Q: The target is molybdenum cofactor guanylyltransferase from Pseudomonadota, or possibly one domain of it: MKTEIEGVILAGGKSKRMGSNKSLIKLNNKYLIEHVYNRLNKQVSHISINTNTIIKIFPKNIQFQDLISNNTGPLAGIQAGLFNAKNNWVQFCPNDSPFLPYNLVNKLSSYIKNNGPTIIVPLLFGRIEPVFMLCHRSLIKNLEEFIDTGGRKIESWIKKNNYKTVPFSNKKAFTNINNLNELEEIEKTTSK

The starting design is a 64-residue minibinder: MRALRRLLDAIYDLYNYLRDRLEEASRRGGDPEGEEFVALMAEAIALYREVYRLYERERARERR

Predicted complex (target, then binder):
């Protein structure tokens, strides 16, 4: 039995202003989300994008909205991603981490086992990276219950489940970019 | 509350059935019913969203 893994880019935001979206920041003439898409596309069978506002540079048919209340933050996007999934395993990624590792999915998926963890997540110097988790879609009801009882933090939800951490060492790979100043800082540290 | 939770579960099961049928049709080189499955999947999503809103309101009343 082969395991196929799909990717979901979490691009949900509550911005009402056009042009102030973090996904509009460009690196080398491409939007940050384009870099995320291109890197993840090499590692998964297909990609969909969780967003509440259509992102014009991508086909509409790979984009989907949250299904539950907006006040849950990124957990609503994760719930919708598990709902929409056609594969049992879903690789999540944020829309603003253009340097995600090229071996992300390969490393995490190597820990998939029958009756094993239902969440597999990167560990970077003692800290998990929750938004980059590989998650089994069977957890959708468990996630809904966590949300319904007031849970809002991805890391707290992960730790309530059968999860496995997988060490990574490249901090730049998991860095979120929020503005051009942060991008310049990252480029300076790499150049130095 | 049980009825709403069961309805949410049933809608999710329907969505999964339709997705599996659509994928089977795609592997066989196309199925005239493919567009109907896509439309029904969209209706299932819309219904799930509305039923979930009702479910959330009912849970909030019971917690008070």
């Amino acid at each position: 039995m082969k395991t196929e893994i799909e990717g979901v880019i979490l691009a949900g935001g509550k911005s009402k202003r056009m042009g102030s979206n973090k996904s509009l920041i460009k690196l080398n003439n491409k939007y940050l989300i384009e870099h995320v898409y291109n890197r993840l596309n090499k590692q998964v069978s297909h990609i969909s994008i969780n967003t509440n506002t259509i992102i014009k540079i991508f086909p509409k048919n790979i984009q989907f909205q949250d299904l539950i209340s907006n006040n849950t933050g990124p957990l609503a996007g994760i719930q919708a991603g598990l709902f929409n999934a056609k594969n049992n395993w879903v690789q999540f990624c944020p829309n603003d981490s253009p340097f995600l590792p090229y071996n992300l999915v390969n490393k995490l998926s190597s820990y998939i086992k029958n009756n094993g963890p239902t969440i597999i997540v990167p560990l970077l110097f003692g800290r998990i990276e929750p938004v980059f988790m590989l998650c089994h879609r069977s957890l959708i009801k468990n996630l809904e219950e966590f949300i319904d009882t007031g849970g809002r933090k991805i890391e707290s939800w992960i730790k309530k489940n059968n999860y496995k951490t997988v060490p990574f060492s490249n901090k730049k790979a998991f860095t979120n970019i929020n503005n051009l100043n942060e991008l310049e800082e990252i480029e300076k540290t790499t150049s130095k | 509350m049980r009825a709403l939770r069961r309805l949410l579960d049933a809608i999710y099961d329907l969505y999964n059935y339709l997705r599996d049928r659509l994928e089977e049709a795609s592997r066989r080189g196309g199925d005239p019913e493919g567009e109907e499955f896509v439309a029904l999947m969209a209706e299932a999503i819309a219904l799930y969203r509305e039923v979930y809103r009702l479910y959330e309101r009912e849970r909030a009343r019971e917690r008070r």

Where do they meet?

A: Binder helix 1 lies against target F83 to K86, along with I140, K141 and E144. Helix 2 covers target D66 to I68 and reaches F83, E144 and D148. All structures and outcomes here are computed predictions, untested by experiment.

Q: Binder Y55, on helix 2, only grazes target D148. How's binding affected by Y55->L?

A: It isn't, really, in the prediction. Leucine grazes D148 too, so the ring seems to add little. The starting design remains the running best.

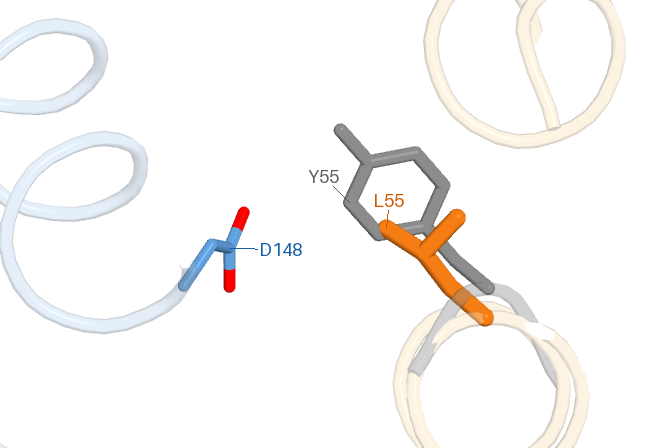
Y55->L beside target D148, with the old side chain gray, the new one orange and target residues blue. In every panel, a dashed line is a polar contact in that particular model; the discussion ignores those that don't recur across predictions.

Q: Binder Y12, on helix 1, rests against target F83 and I140. Should I expect Y12->P to leave binding intact, or change it?

A: Expect it to change, much for the worse. No reliable bound arrangement emerges. Proline removes the aromatic ring and lacks a backbone hydrogen bond donor, so it probably disturbs the helix too.

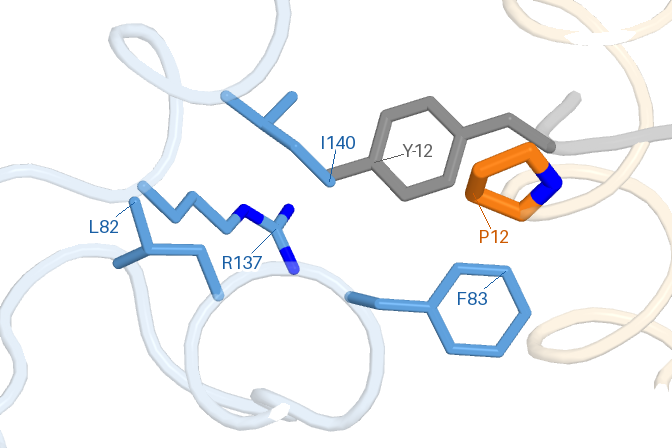
Y12->P with target L82, F83, R137 and I140.

Q: On helix 2, binder R49 hydrogen-bonds to the backbone of target D66 and leans on L67. Does R49->I reduce affinity?

A: Yes, predicted affinity drops sharply, and the binder's placement becomes uncertain. Isoleucine is shorter and cannot supply that hydrogen bond, which may anchor this edge.

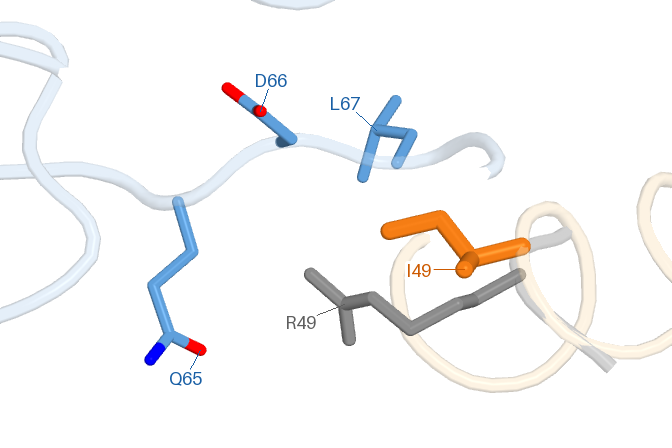
R49->I overlaid on the earlier pose, with target Q65, D66 and L67.

Q: Binder R19, on helix 1, hydrogen-bonds to the backbone of target A85 and touches K86, close to the similarly charged R137. Does binding rise after R19->L?

A: No, it is predicted to fall steeply. Leucine still touches K86, and binder N16 gains a hydrogen bond to target R137. The lost backbone bond apparently outweighs both that gain and any relief from repulsion.

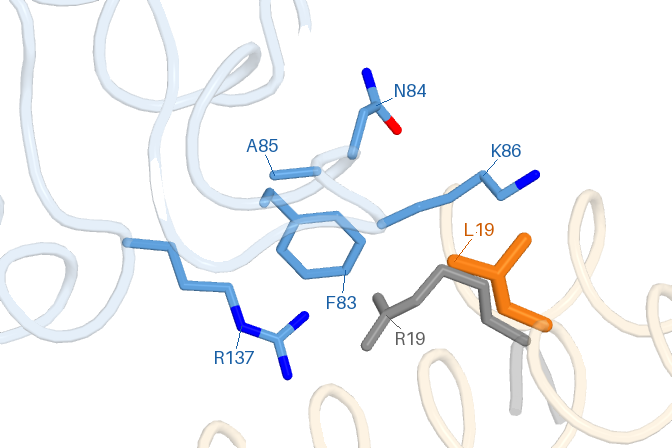
R19->L with target F83 to K86 and R137.

Q: Binder D9, on helix 1, forms a salt bridge with target K141. What does D9->G do to binding?

A: Very little, as modelled, so it isn't kept. Glycine makes no lasting contact. Elsewhere, binder R5 and R59 gain bonds to target D148, and binder Y48 to target Q79, while binder E23 and Y52 lose some packing. The bridge may be dispensable, or these shifts may compensate.

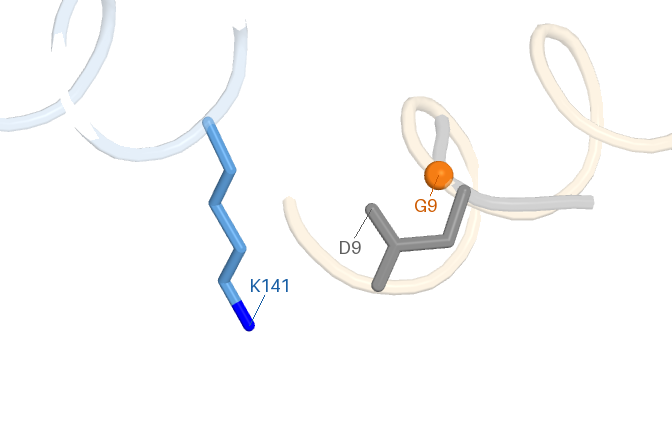
D9->G beside target K141.

Q: Binder Y15, on helix 1, lies against target F83 and hydrogen-bonds to N84. Would Y15->R leave binding intact, or alter it?

A: The prediction is that it alters it for the worse. Arginine touches both residues and bonds to the F83 backbone, but loses the bond to N84. A flexible chain probably suits this spot less well than an aromatic ring with a polar tip.

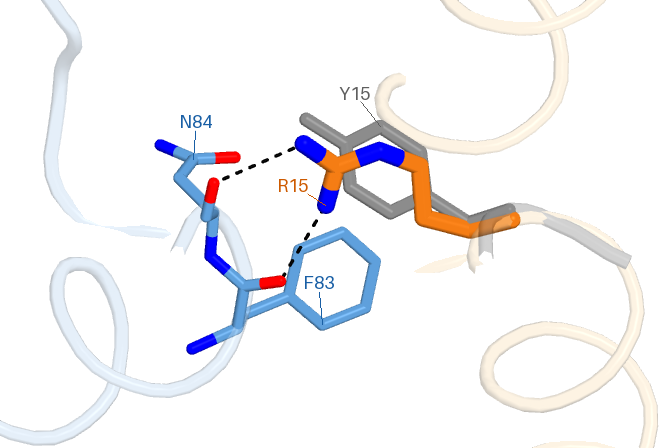
Y15->R with target F83 and N84.

Q: Near the end of helix 2, binder R63 hydrogen-bonds to the backbone of target D148. Does R63->S reduce affinity?

A: No, computed affinity stays about the same. Serine has no steady contact, and binder E23 slips off target K86. A bond so near the binder's terminus may be worth little. The starting design is still the running best.

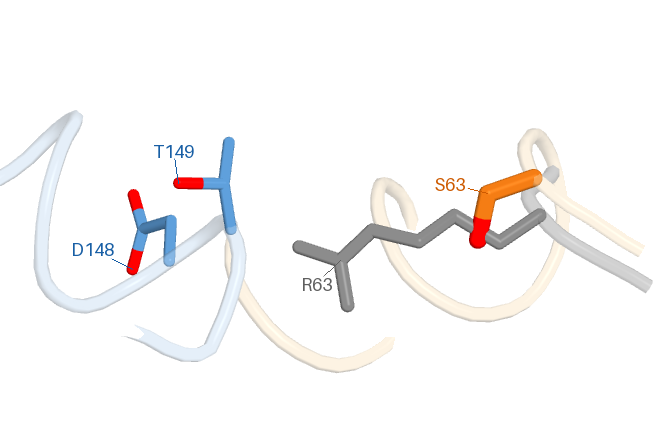
R63->S with target D148 and T149.

Q: Binder Y48, on helix 2, sits against target L67 and F83 and hydrogen-bonds to E144. Does binding rise after Y48->W?

A: Yes, predicted binding rises, and this becomes the running best. Tryptophan gives up the hydrogen bond but presses against target L67, I68, F83 and E144. Its larger ring probably fills this mostly hydrophobic patch better. Nearby, binder Y52 loses contact with E144, while binder E56 trades its closeness to the negative target D148 for a hydrogen bond to target N70.

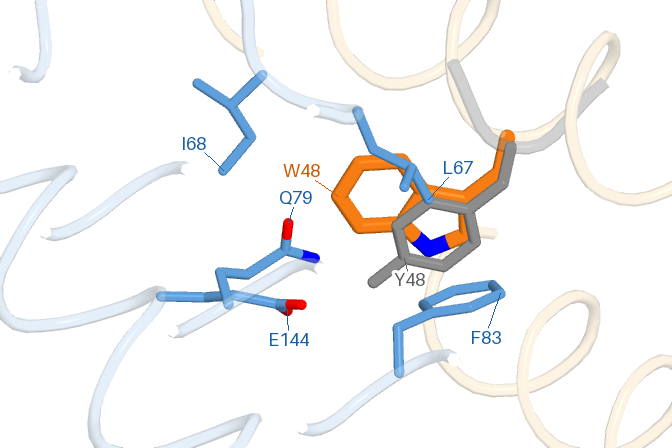
Y48->W among target L67, I68, Q79, F83 and E144.

Q: With W48 carried forward, consider binder E23, on helix 1, which touches target K86. How's binding affected by E23->R?

A: Very negatively, in the prediction, which cannot place the binder with confidence. Swapping a negative charge for a positive one beside lysine likely turns attraction into repulsion.

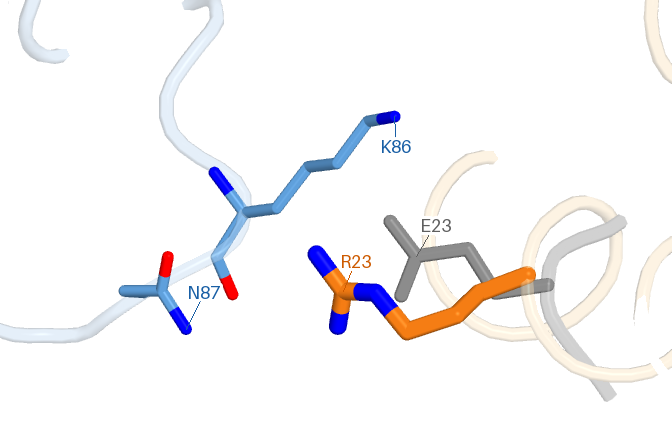
E23->R overlaid on the earlier pose, with target K86 and N87.

Q: Back at binder Y15, against target F83 and N84, should I expect Y15->Q to preserve binding, or change it?

A: Expect a large change for the worse, with no dependable complex. Glutamine can form hydrogen bonds but, like arginine, lacks an aromatic ring. That suggests the ring's contact with F83 matters.

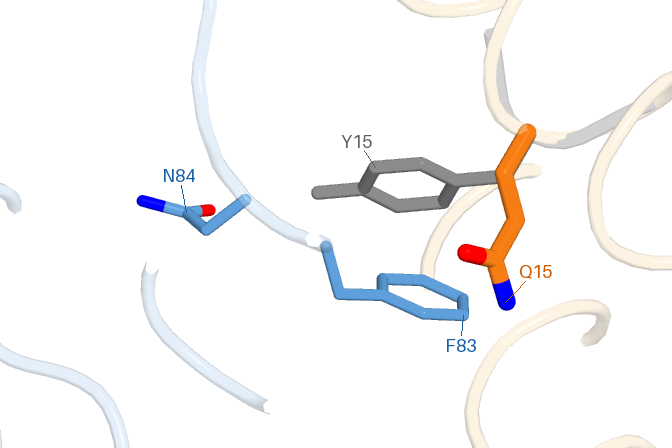
Y15->Q overlaid on the earlier pose, with target F83 and N84.

Q: Binder E56, on helix 2, now touches and hydrogen-bonds to target N70. Does E56->Y lower affinity?

A: No, it leaves modelled affinity about as it is, and isn't adopted. Tyrosine merely brushes N70, so that bond appears to contribute little.

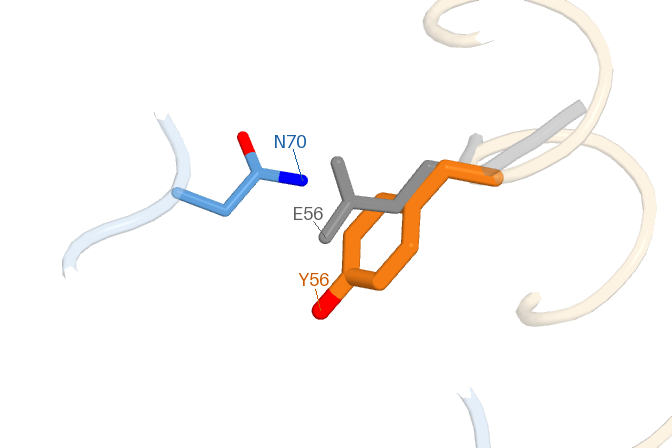
E56->Y beside target N70.

Q: Binder R5, on helix 1, makes a salt bridge with target E144. Does binding strengthen after R5->L?

A: No, it is predicted to weaken greatly. Leucine finds no stable partner, and binder Y52 loses its hydrogen bond to target D148. A positive charge here probably helps seat the binder against this acidic stretch.

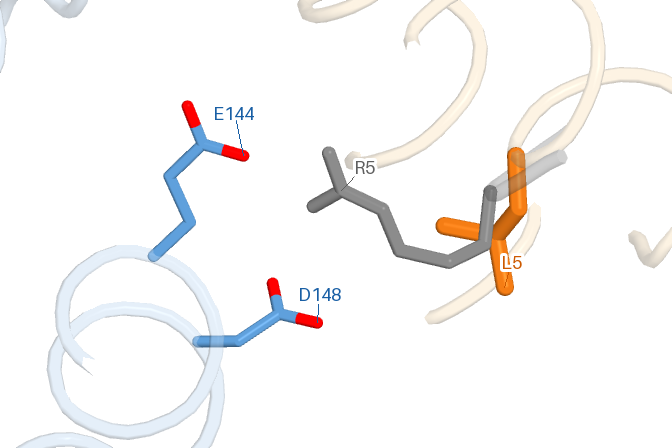
R5->L with target E144 and D148.

Q: Binder R59, on helix 2, rests on target D148. How does binding respond to R59->H?

A: Hardly at all, by the prediction, and the running best stands. Histidine only just reaches D148, suggesting that this contact is peripheral.

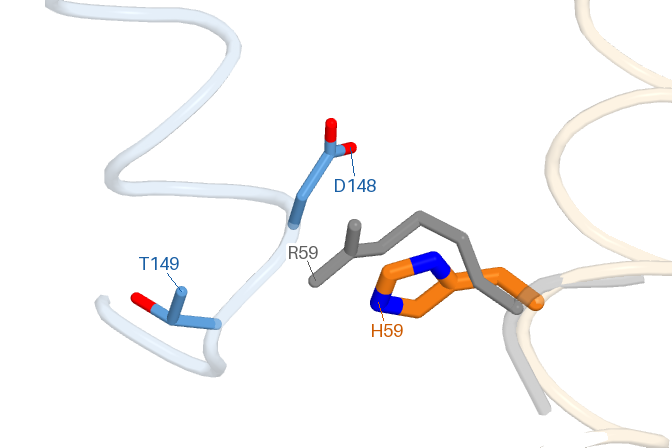
R59->H with target D148 and T149.

Q: Binder W48 contacts target L67, I68, F83 and E144. Should W48->I leave binding intact, or change it?

A: It is expected to make binding far worse, and the bound position becomes unclear. Isoleucine is hydrophobic, but likely too small to span the patch.

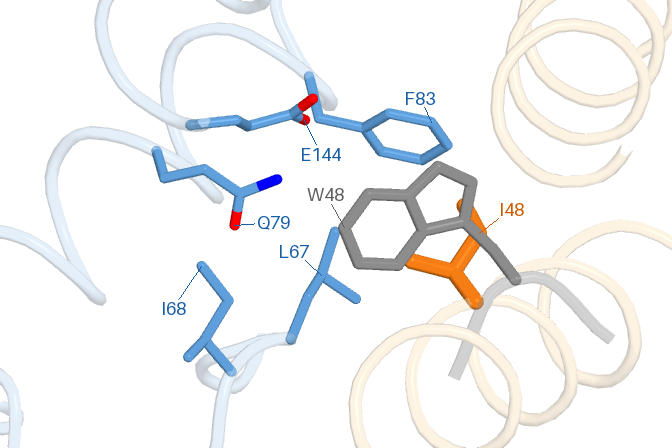
W48->I overlaid on the earlier pose, with target L67, I68, Q79, F83 and E144.

Q: Binder Y52, on helix 2, touches target I68 and hydrogen-bonds to D148. Does Y52->W reduce affinity?

A: No, it raises predicted affinity, giving a new running best. Tryptophan lies across target I68, E144 and D148. Binder Y55 and E56 lose their hydrogen bonds to target D148 and N70, so broader packing seems to outweigh the polar bonds given up.

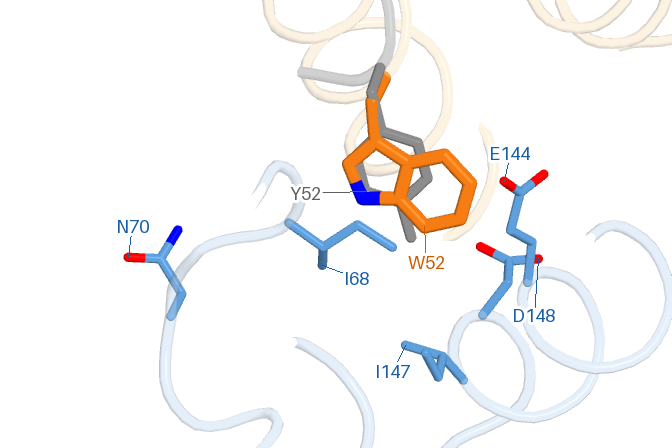
Y52->W among target I68, N70, E144, I147 and D148.

Q: With W48 and W52 in place, binder Y12 still meets target F83 and I140. Does binding rise after Y12->W?

A: No, computed binding stays flat, so tyrosine remains. Tryptophan keeps those contacts, reaches target R137 and hydrogen-bonds to the F83 backbone. Binder R5 and Y55 also gain bonds to target E145, and binder E56 to target N70. The contacts don't explain why no benefit follows.

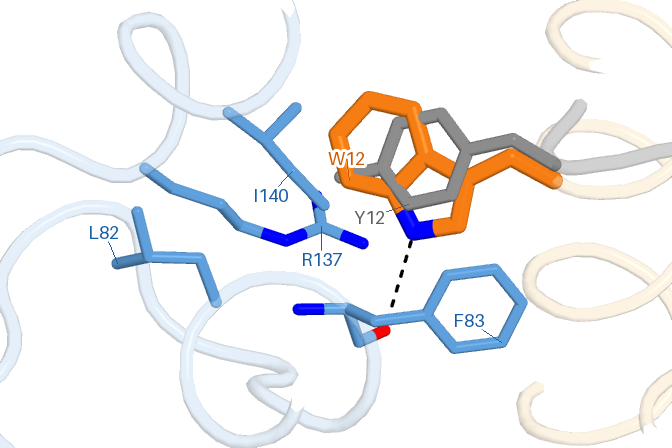
Y12->W with target L82, F83, R137 and I140.

Q: Returning to binder W48, against target L67, I68, F83 and E144, how's binding affected by W48->R?

A: Negatively, by a wide predicted margin, with no trustworthy placement. Arginine might in principle pair with E144, but a charged, flexible chain probably fits poorly among the hydrophobic residues.

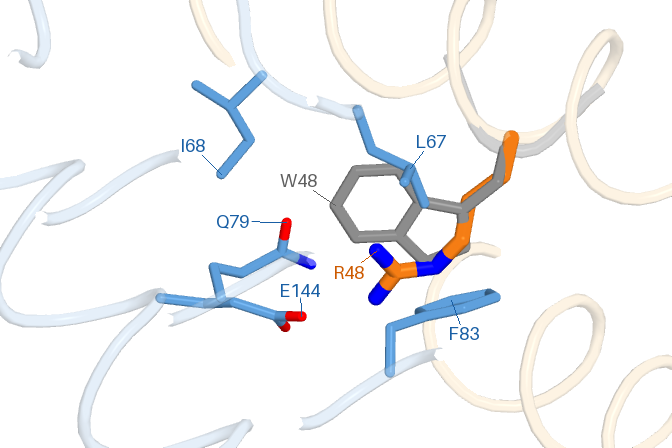
W48->R overlaid on the earlier pose, with target L67, I68, Q79, F83 and E144.

Q: Which design is best overall?

A: The one with Y48->W + Y52->W, which has a confidently modelled interface and is predicted to bind far better than the start: MRALRRLLDAIYDLYNYLRDRLEEASRRGGDPEGEEFVALMAEAIALWREVWRLYERERARERR

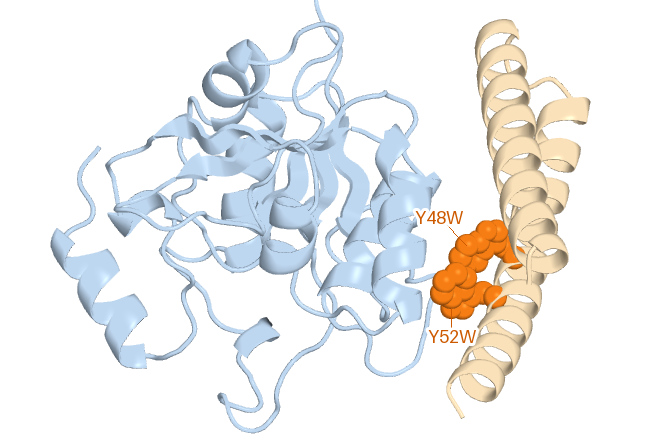
The final complex, with the target pale blue, the binder pale orange and the side chains from Y48->W + Y52->W as orange spheres.

Q: What does this target want from a binder?

A: The predictions favor an aromatic core. That means tryptophan at binder positions 48 and 52, together covering target L67, I68, F83 and E144. Against target F83, it also means tyrosine at binder position 15 and tyrosine or tryptophan at 12.

Around that core, they favor binder R19 and R49 for hydrogen bonds to the target backbone, binder R5 opposite target E144, and binder E23 opposite target K86. Binder positions 9, 55, 56, 59 and 63 each tolerate the one substitution tried.

They argue against proline at binder position 12, losing the ring at 15 or 48, a positive charge at 23, and aliphatic replacements for the arginines at 5, 19 and 49.